Nanobody mutations against a bacterial STAS domain-containing protein

The nanobody covers a largely helical face of this bacterial STAS domain-containing protein, where exposed hydrophobic side chains lie between a row of glutamates and a pair of loops. All structures and binding effects described here are computed, and however plausible, they have not been measured.

Target sequence: MSTESIPVTVNGKVAIVTAPSYVNEKSAEAISEECSGLITDGVSLILIDMKECRMVNSVGVAIIIEIIEVLDEQGGSLGFCSLSETIAKTFQIMGLKELAGMYSDQEEALAALAAA

Starting nanobody: QVQLQESGGGTVQPGGSLKLSCSAAPEYASRLVIVGWFRQAPGQEREFVAGIIWSSGLTYYADSVKGRFTISRDNAMNAVYLQMNSVKAEDTAVYYCAALLWPEDPDDPELYLYWGQGTQVTVSS

Computed backbone of the complex, before any changes:
């Protein structure tokens, strides 16, 4: 049984978490576990890179919203970058545009998160 | 199709309060993931207002309504409420209840997002 791999890199104060091709219950829980570890380690700025993500489902979205709210309550910030048009519309419909920054690429996102 | 019924819309003065209600048919109770409110003013796209994650009870809000609106639920009634306080002219819109349900197939990437018929809220001086 394969374990979902969630790549994480750090650029300055921002941890960059790369979402897999499908964000569902299993993979969103893996992202949540990774984000929880980062938060425990004192990271307050998390960027979820969506460049590889092609699909999301309802449970995956709900878990992502919970991650956003946990980070916000602790004074941090979560953003997304490189969303496909379909995923960006999905996130907008589900209210995520109101909860987190959405950027065209990592460069734009890192600049925005560093200035905050 | 999921059937959602909104009620509670009407006319309210600026600074006033109004409570919207939304109920889902009982057969969908076990599948609820997120229930929330959206609104659409004339000539604009439908926009998110507030949501509640069914499993945890966690609530989240659009910045434009934070501190003024409160979403709540009654699990026994499969009902969700939007308490609108300190209303402003820009809150005038048709308010839609929306429900996001568990996929029937856990690997199904489709969003099962369903809408009510809408209830008009008009803020007038």
């Amino acid at each position: 049984m394969s374990t979902e791999s969630i790549p994480v890199t750090v650029n300055g104060k921002v941890a960059i978490v790369t979402a897999p091709s499908y964000v569902n219950e299993k993979s969103a829980e893996a992202i949540s576990e990774e984000c929880s570890g980062l938060i425990t380690d004192g990271v307050s700025l998390i960027l979820i890179d969506m460049k590889e993500c092609r699909m999301v489902n309802s449970v995956g979205v709900a878990i992502i919203i919970e991650i956003i709210e946990v980070l916000d309550e602790q004074g941090g910030s979560l953003g997304f970058c490189s969303l496909s048009e379909t995923i960006a519309k999905t996130f907008q419909i589900m209210g995520l545009k109101e909860l987190a920054g959405m950027y065209s690429d990592q460069e734009e996102a890192l600049a925005a998160l560093a200035a905050a | 199709q999921v059937q959602l019924q909104e009620s509670g819309g009407g006319t309210v003065q600026p600074g006033g309060s109004l409570k919207l209600s939304c109920s889902a048919a009982p057969e969908y109770a076990s599948r609820l993931v997120i229930v929330g409110w959206f609104r659409q003013a004339p000539g604009q796209e439908r926009e998110f207002v507030a949501g509640i994650i069914w499993s945890s009870g966690l609530t989240y809000y659009a910045d434009s309504v934070k501190g003024r609106f409160t979403i709540s639920r009654d699990n026994a009634m499969n009902a969700v409420y939007l308490q609108m306080n300190s209303v402003k002219a820009e809150d005038t819109a048709v308010y839609y209840c929306a429900a996001l349900l568990w996929p029937e197939d856990p690997d199904d990437p489709e969003l099962y997002l369903y809408w009510g018929q809408g209830t008009q809220v008009t803020v007038s001086s």

Numbering is sequential along each chain, not by an antibody scheme. At the start, the binder's CDR1 meets target V59 and A62, CDR2 lies along target I65, E66 and E69, and CDR3 reaches from target E25 and M55 to M94. Binder framework residues F38 and F48 cover target I93, G95 and E98. Each trial is made on the running best and compared with it.

Trial 1 makes W102A in CDR3, and predicted binding is stronger. The tryptophan rests against target E25 and V59, whereas the alanine only grazes S58 and V59. Since less contact does better, the large ring may be crowding the loop against the target. The mutation is carried forward.

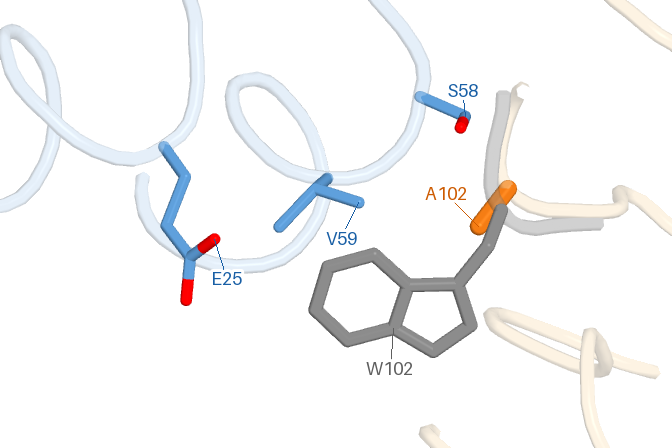
W102A beside target E25, S58 and V59, with the old side chain gray, the new one orange and target residues blue. Each close-up shows one of several predicted models, with close polar atoms joined by dashes; the text follows the consensus of the predictions, so the two can differ.

With E104K, also in CDR3, trial 2 is predicted to bind more tightly. Neither side chain touches the target consistently, so contacts do not explain the gain. Reversing the charge might ease long-range repulsion from this glutamate-rich face. K104 joins the running best.

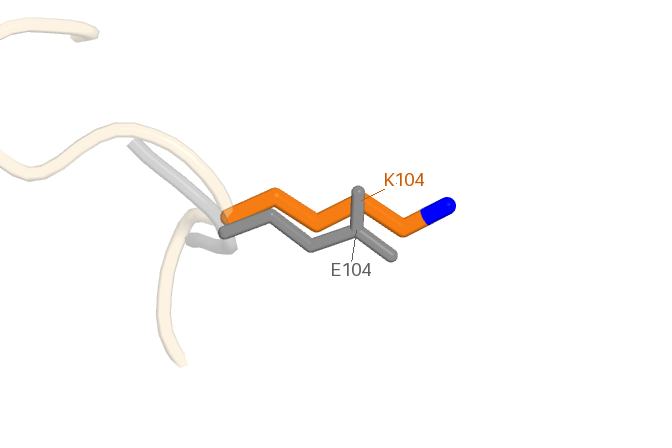
E104K, with no target residue close enough to be drawn.

Trial 3 introduces P106R in CDR3, and predicted affinity is essentially unchanged. The proline backbone hydrogen-bonds to target Y22, while the arginine only brushes Y22 and N24, and binder P109 also loses Y22. These contacts seem dispensable or compensated for. Proline stays.

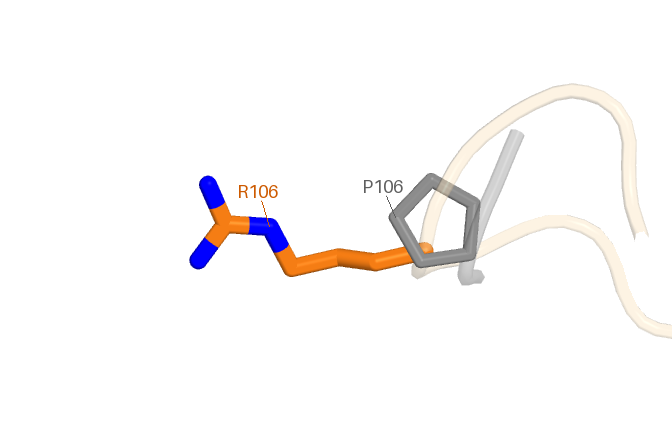
P106R, with no target residue near enough to show.

Trial 4 combines I53L and S56F in CDR2 with D107G and P109S in CDR3, and is expected to be a much weaker binder. In the running best, I53 covers target A62, I65 and E66, S56 hydrogen-bonds to E66, D107 skims Y22, and P109 lies against Y22 and M55. The variant cannot be placed reliably on the target, so its contacts are unknown and no single mutation can be blamed. All four are dropped.

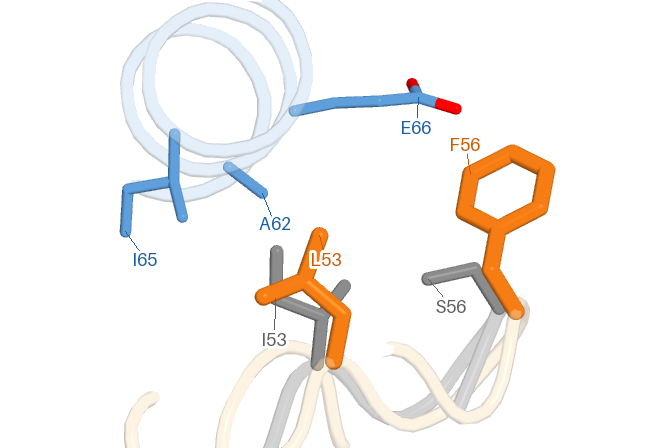
I53L and S56F with target A62, I65 and E66.

In trial 5, I53A alone makes predicted binding far weaker. Alanine keeps none of the isoleucine's contacts with target A62, I65 and E66. Binder I34 moves from target A62 to I65, and the binder's own A62 loses target E98. A methyl group is probably too short to cover this part of the helix, and I53 is retained.

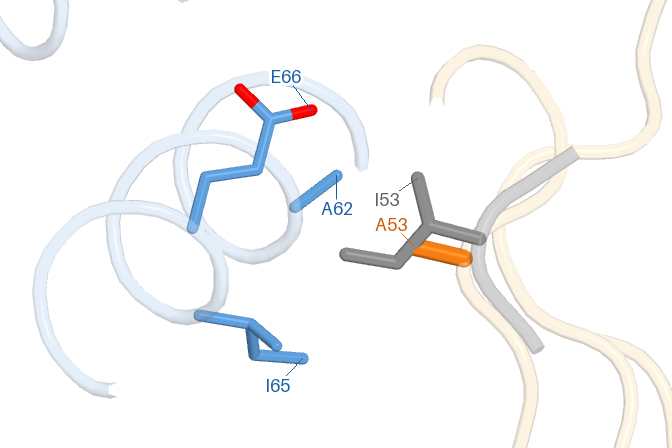
I53A with target A62, I65 and E66.

Trial 6 tries I53M, and predicted affinity falls sharply. Of the isoleucine's three partners, methionine keeps only target I65. Binder S56 also loses its hydrogen bond to E66, and binder V33 leaves S58 and V59. With both a shorter and a longer hydrophobic side chain faring badly, the compact, branched shape of isoleucine appears to matter, and it stays.

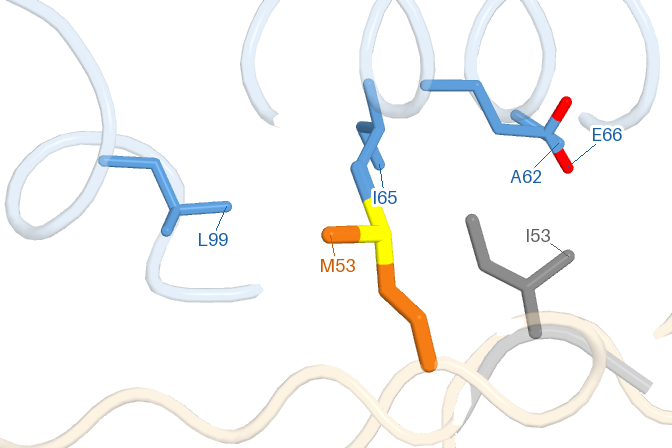
I53M with target A62, I65, E66 and L99.

Trial 7 brings together V33H in CDR1, S55K and S56K in CDR2, and P109W in CDR3, and is predicted to bind much more weakly. H33 adds target A62 to the valine's S58 and V59. K55 loses the serine's faint contact with E66, while K56 replaces a hydrogen bond to E66 with a salt bridge. W109 spreads beyond Y22 and M55 to V23, N24, V56 and N57. However, binder I53 loses E66, and binder P106 and D108 lose their backbone hydrogen bonds to Y22. The added bulk may displace neighbouring residues, but the cause is not isolated, and the set is discarded.

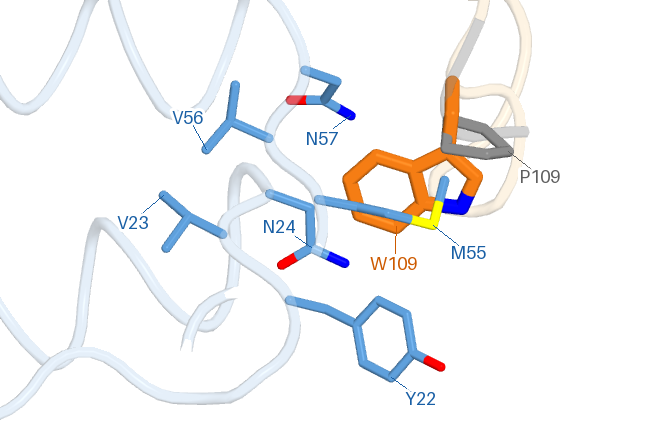
P109W with target Y22, V23, N24, M55, V56 and N57.

For I34V in CDR1, trial 8, predicted binding is weaker. Valine still touches target A62, but binder V33 loses S58, I53 loses A62, and P106 loses its hydrogen bond to Y22. Removing one carbon may loosen the support that this residue gives the surrounding loops. I34 is kept.

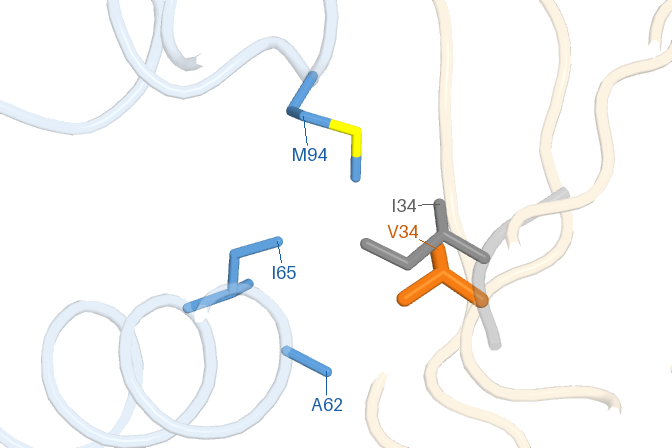
I34V with target A62, I65 and M94.

Trial 9, A102F in CDR3, is expected to be a far weaker binder. The ring turns alanine's glancing contact with target V59 into a firm one, but binder V33 loses V59, L58 loses E69, and D108 loses its hydrogen bond to Y22. Like trial 1, this suggests that an aromatic ring here interferes with the fit elsewhere. Alanine remains.

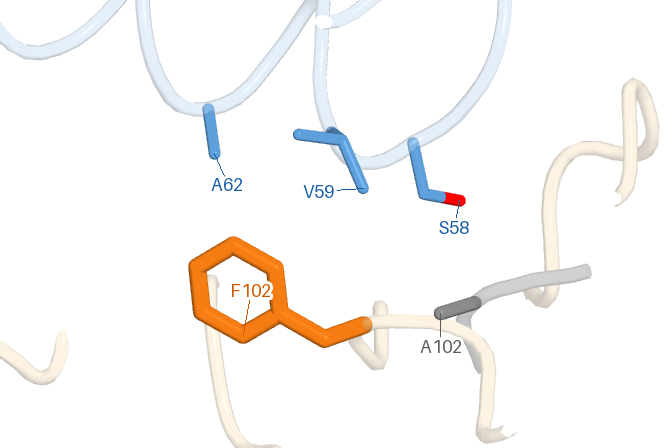
A102F with target S58, V59 and A62.

Trial 10 joins S56R in CDR2 to P103D, P109D and L111I in CDR3, and predicted affinity rises. R56 trades the serine's hydrogen bond to target E66 for a backbone hydrogen bond to E69 and a salt bridge with E73, a natural pairing on this acidic helix. D103 forms a backbone hydrogen bond to S58, which proline only grazed along with N57. D109 keeps Y22 and M55, and I111 adds V56, N57 and S58 to the leucine's T90. Binder V33, I34 and I53 also move along the helix, gaining A62, I65 and E69 respectively. This trial cannot divide the credit, and all four mutations enter the running best.

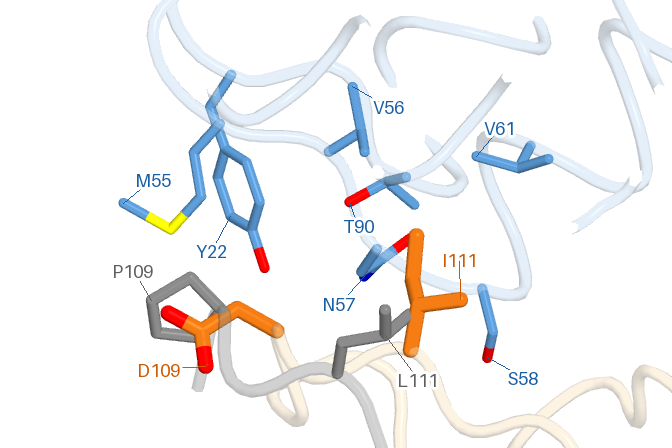
L111I and P109D with target Y22, M55, V56, N57, S58, V61 and T90.

Trial 11 places G57P in CDR2 and is predicted to bind more weakly. The glycine backbone hydrogen-bonds to target E69, whereas proline makes no lasting contact. The binder shifts, and V33, I34 and I53 give up their newly gained contacts. Proline lacks an amide hydrogen and restricts the backbone, either of which could disrupt this turn. G57 stays.

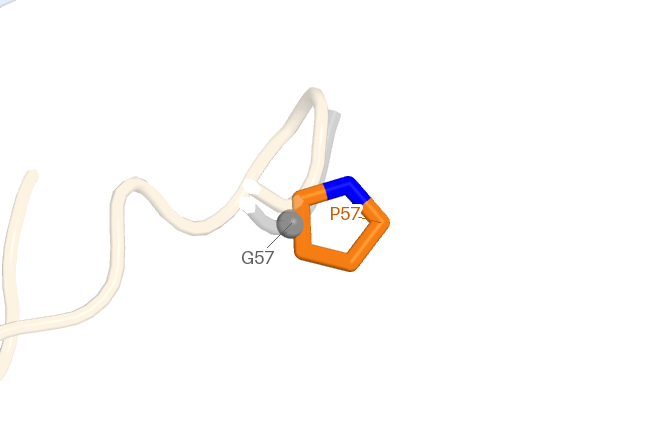
G57P, with the old binder laid onto the new pose and no target residue close enough to be drawn.

In trial 12, V33L and I34V in CDR1, Y60L in CDR2 and L113V in CDR3 together make predicted binding much weaker. The original residues touch target A62 (V33), I65 (I34), M94, G95, E98 and L99 (Y60), and I93 and M94 (L113). No dependable binding geometry emerges for the variant. Leucine cannot supply the tyrosine's side-chain hydrogen bond to the M94 backbone, and I34V was unfavorable earlier, but their shares of the loss are unknown. None is kept.

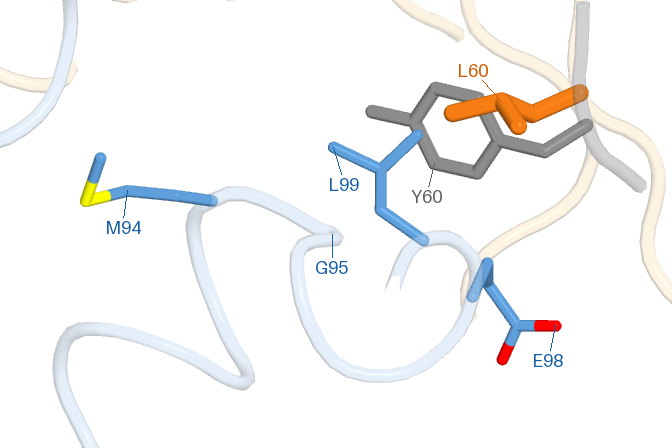
Y60L with target M94, G95, E98 and L99.

Trial 13 restores the CDR3 proline with D103P, and predicted affinity falls steeply. The backbone hydrogen bond to target S58 gives way to a faint contact with V59. Binder L101 picks up a hydrogen bond to S58, but I111 loses S58 and T90, and L113 loses I93. This isolates one mutation from trial 10 and suggests that, in this background, D103 helps seat the rest of CDR3. Aspartate is retained.

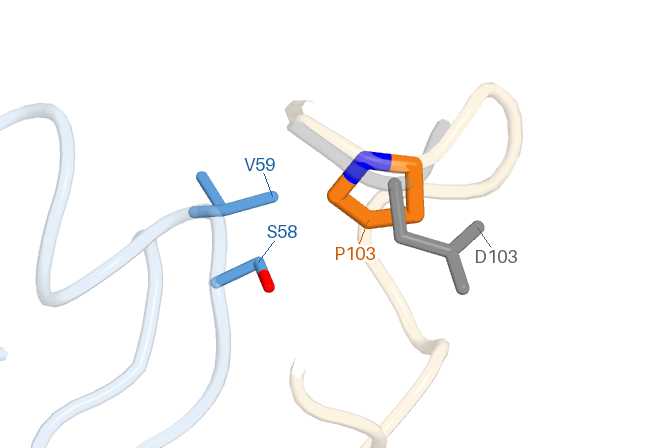
D103P with target S58 and V59.

With I34L in CDR1, trial 14 is expected to bind about as well as the running best. Isoleucine sits against target I65, while leucine only brushes I65 and M94, and binder I111 gains V61. Given the earlier valine result, size may count for more than branching here. I34 stays.

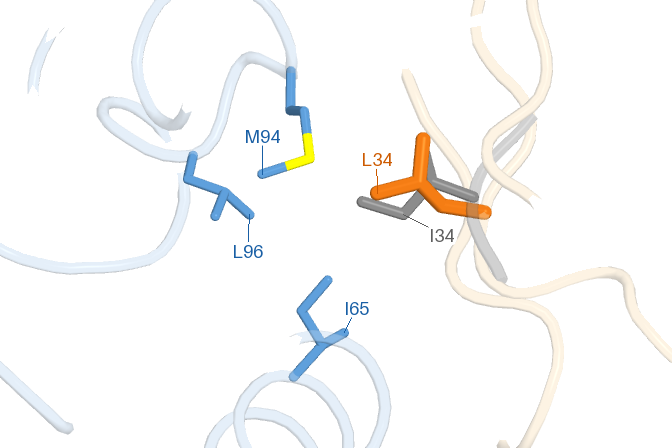
I34L with target I65, M94 and L96.

Trial 15 makes L58I in CDR2 and is expected to be a weaker binder. Leucine touches target E69, D72 and L99 and forms a backbone hydrogen bond to E69. Isoleucine touches only E66 and E69, without that bond, and binder V33, I34 and I53 slip back along the helix. Branching next to the backbone probably suits this position poorly, and leucine is kept.

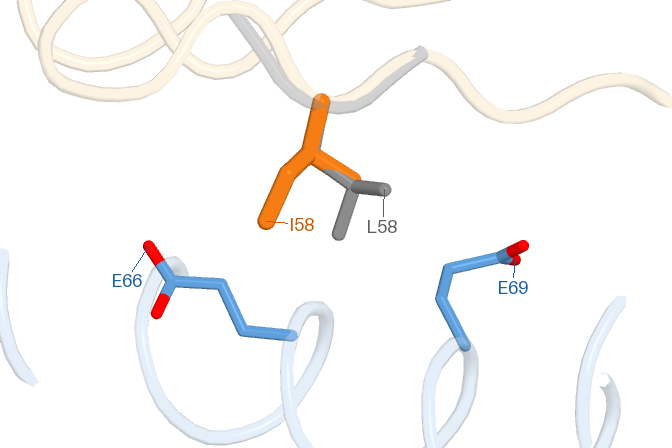
L58I with target E66 and E69, the old binder laid onto the new pose.

For I111Y in CDR3, trial 16, predicted binding is far weaker. Tyrosine keeps target N57, S58 and T90 but exchanges V56 for M94. The binder moves, separating its V33 from A62, I34 from I65 and I53 from E69. The ring is probably too large for the space that isoleucine fills, so I111 remains.

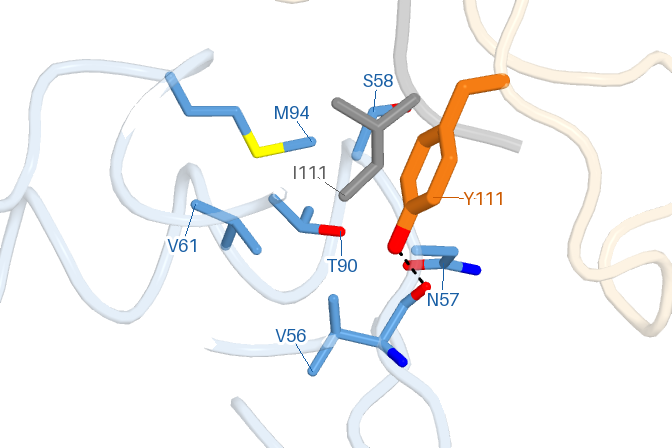
I111Y with target V56, N57, S58, V61, T90 and M94.

Trial 17, Y60D in CDR2, is predicted to bind much more weakly. Tyrosine hydrogen-bonds to the target M94 backbone and covers G95, E98 and L99. Aspartate still touches E98 and L99 and hydrogen-bonds to the L99 backbone, but loses M94 and G95 and brings a negative charge close to E98. Repulsion and the missing ring probably both contribute. The mutation is dropped.

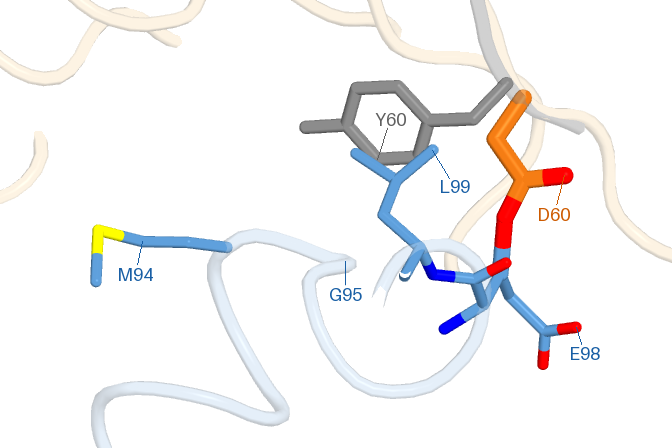
Y60D with target M94, G95, E98 and L99.

The best design overall is that of trial 10, carrying S56R, W102A, P103D, E104K, P109D and L111I. It is expected to be a much stronger binder than the starting nanobody, although its modelled interface is only moderately certain.

Final nanobody: QVQLQESGGGTVQPGGSLKLSCSAAPEYASRLVIVGWFRQAPGQEREFVAGIIWSRGLTYYADSVKGRFTISRDNAMNAVYLQMNSVKAEDTAVYYCAALLADKDPDDDEIYLYWGQGTQVTVSS

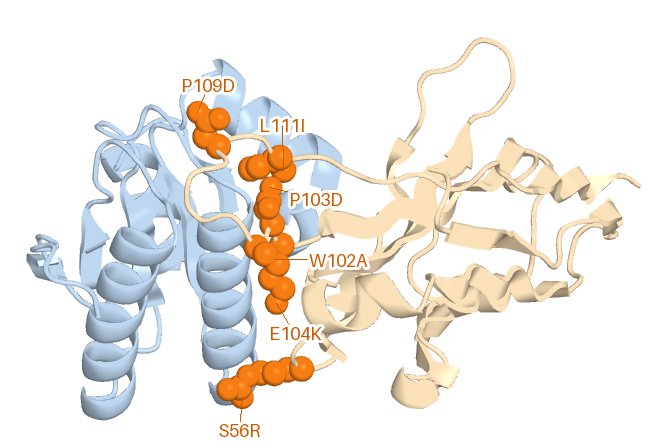
The whole final complex, with the target pale blue, the binder pale orange and side chains that differ from the start as orange spheres.

The predictions favor a binder that covers the target's hydrophobic patches with closely fitted side chains: I53 over target I65 and L99, isoleucine or leucine at binder position 34, L58 reaching target D72 and L99, and I111 between target V56 and T90. Binder Y60 supplies both a ring and a hydrogen bond to the target M94 backbone. On the acidic helix, the favored design uses the backbone of binder residues 56 to 58 to hold target E69, with glycine at 57 and with R56 paired to E73, though the arginine is never tested alone. In CDR3, the predictions favor a small residue at 102, aspartate at 103 by target S58, and lysine over glutamate at 104. They disfavor aromatic rings at binder positions 102 and 111, proline at 57 and 103, shorter side chains at 34 and 53, methionine at 53, isoleucine at 58, and an acidic residue at 60 beside target E98.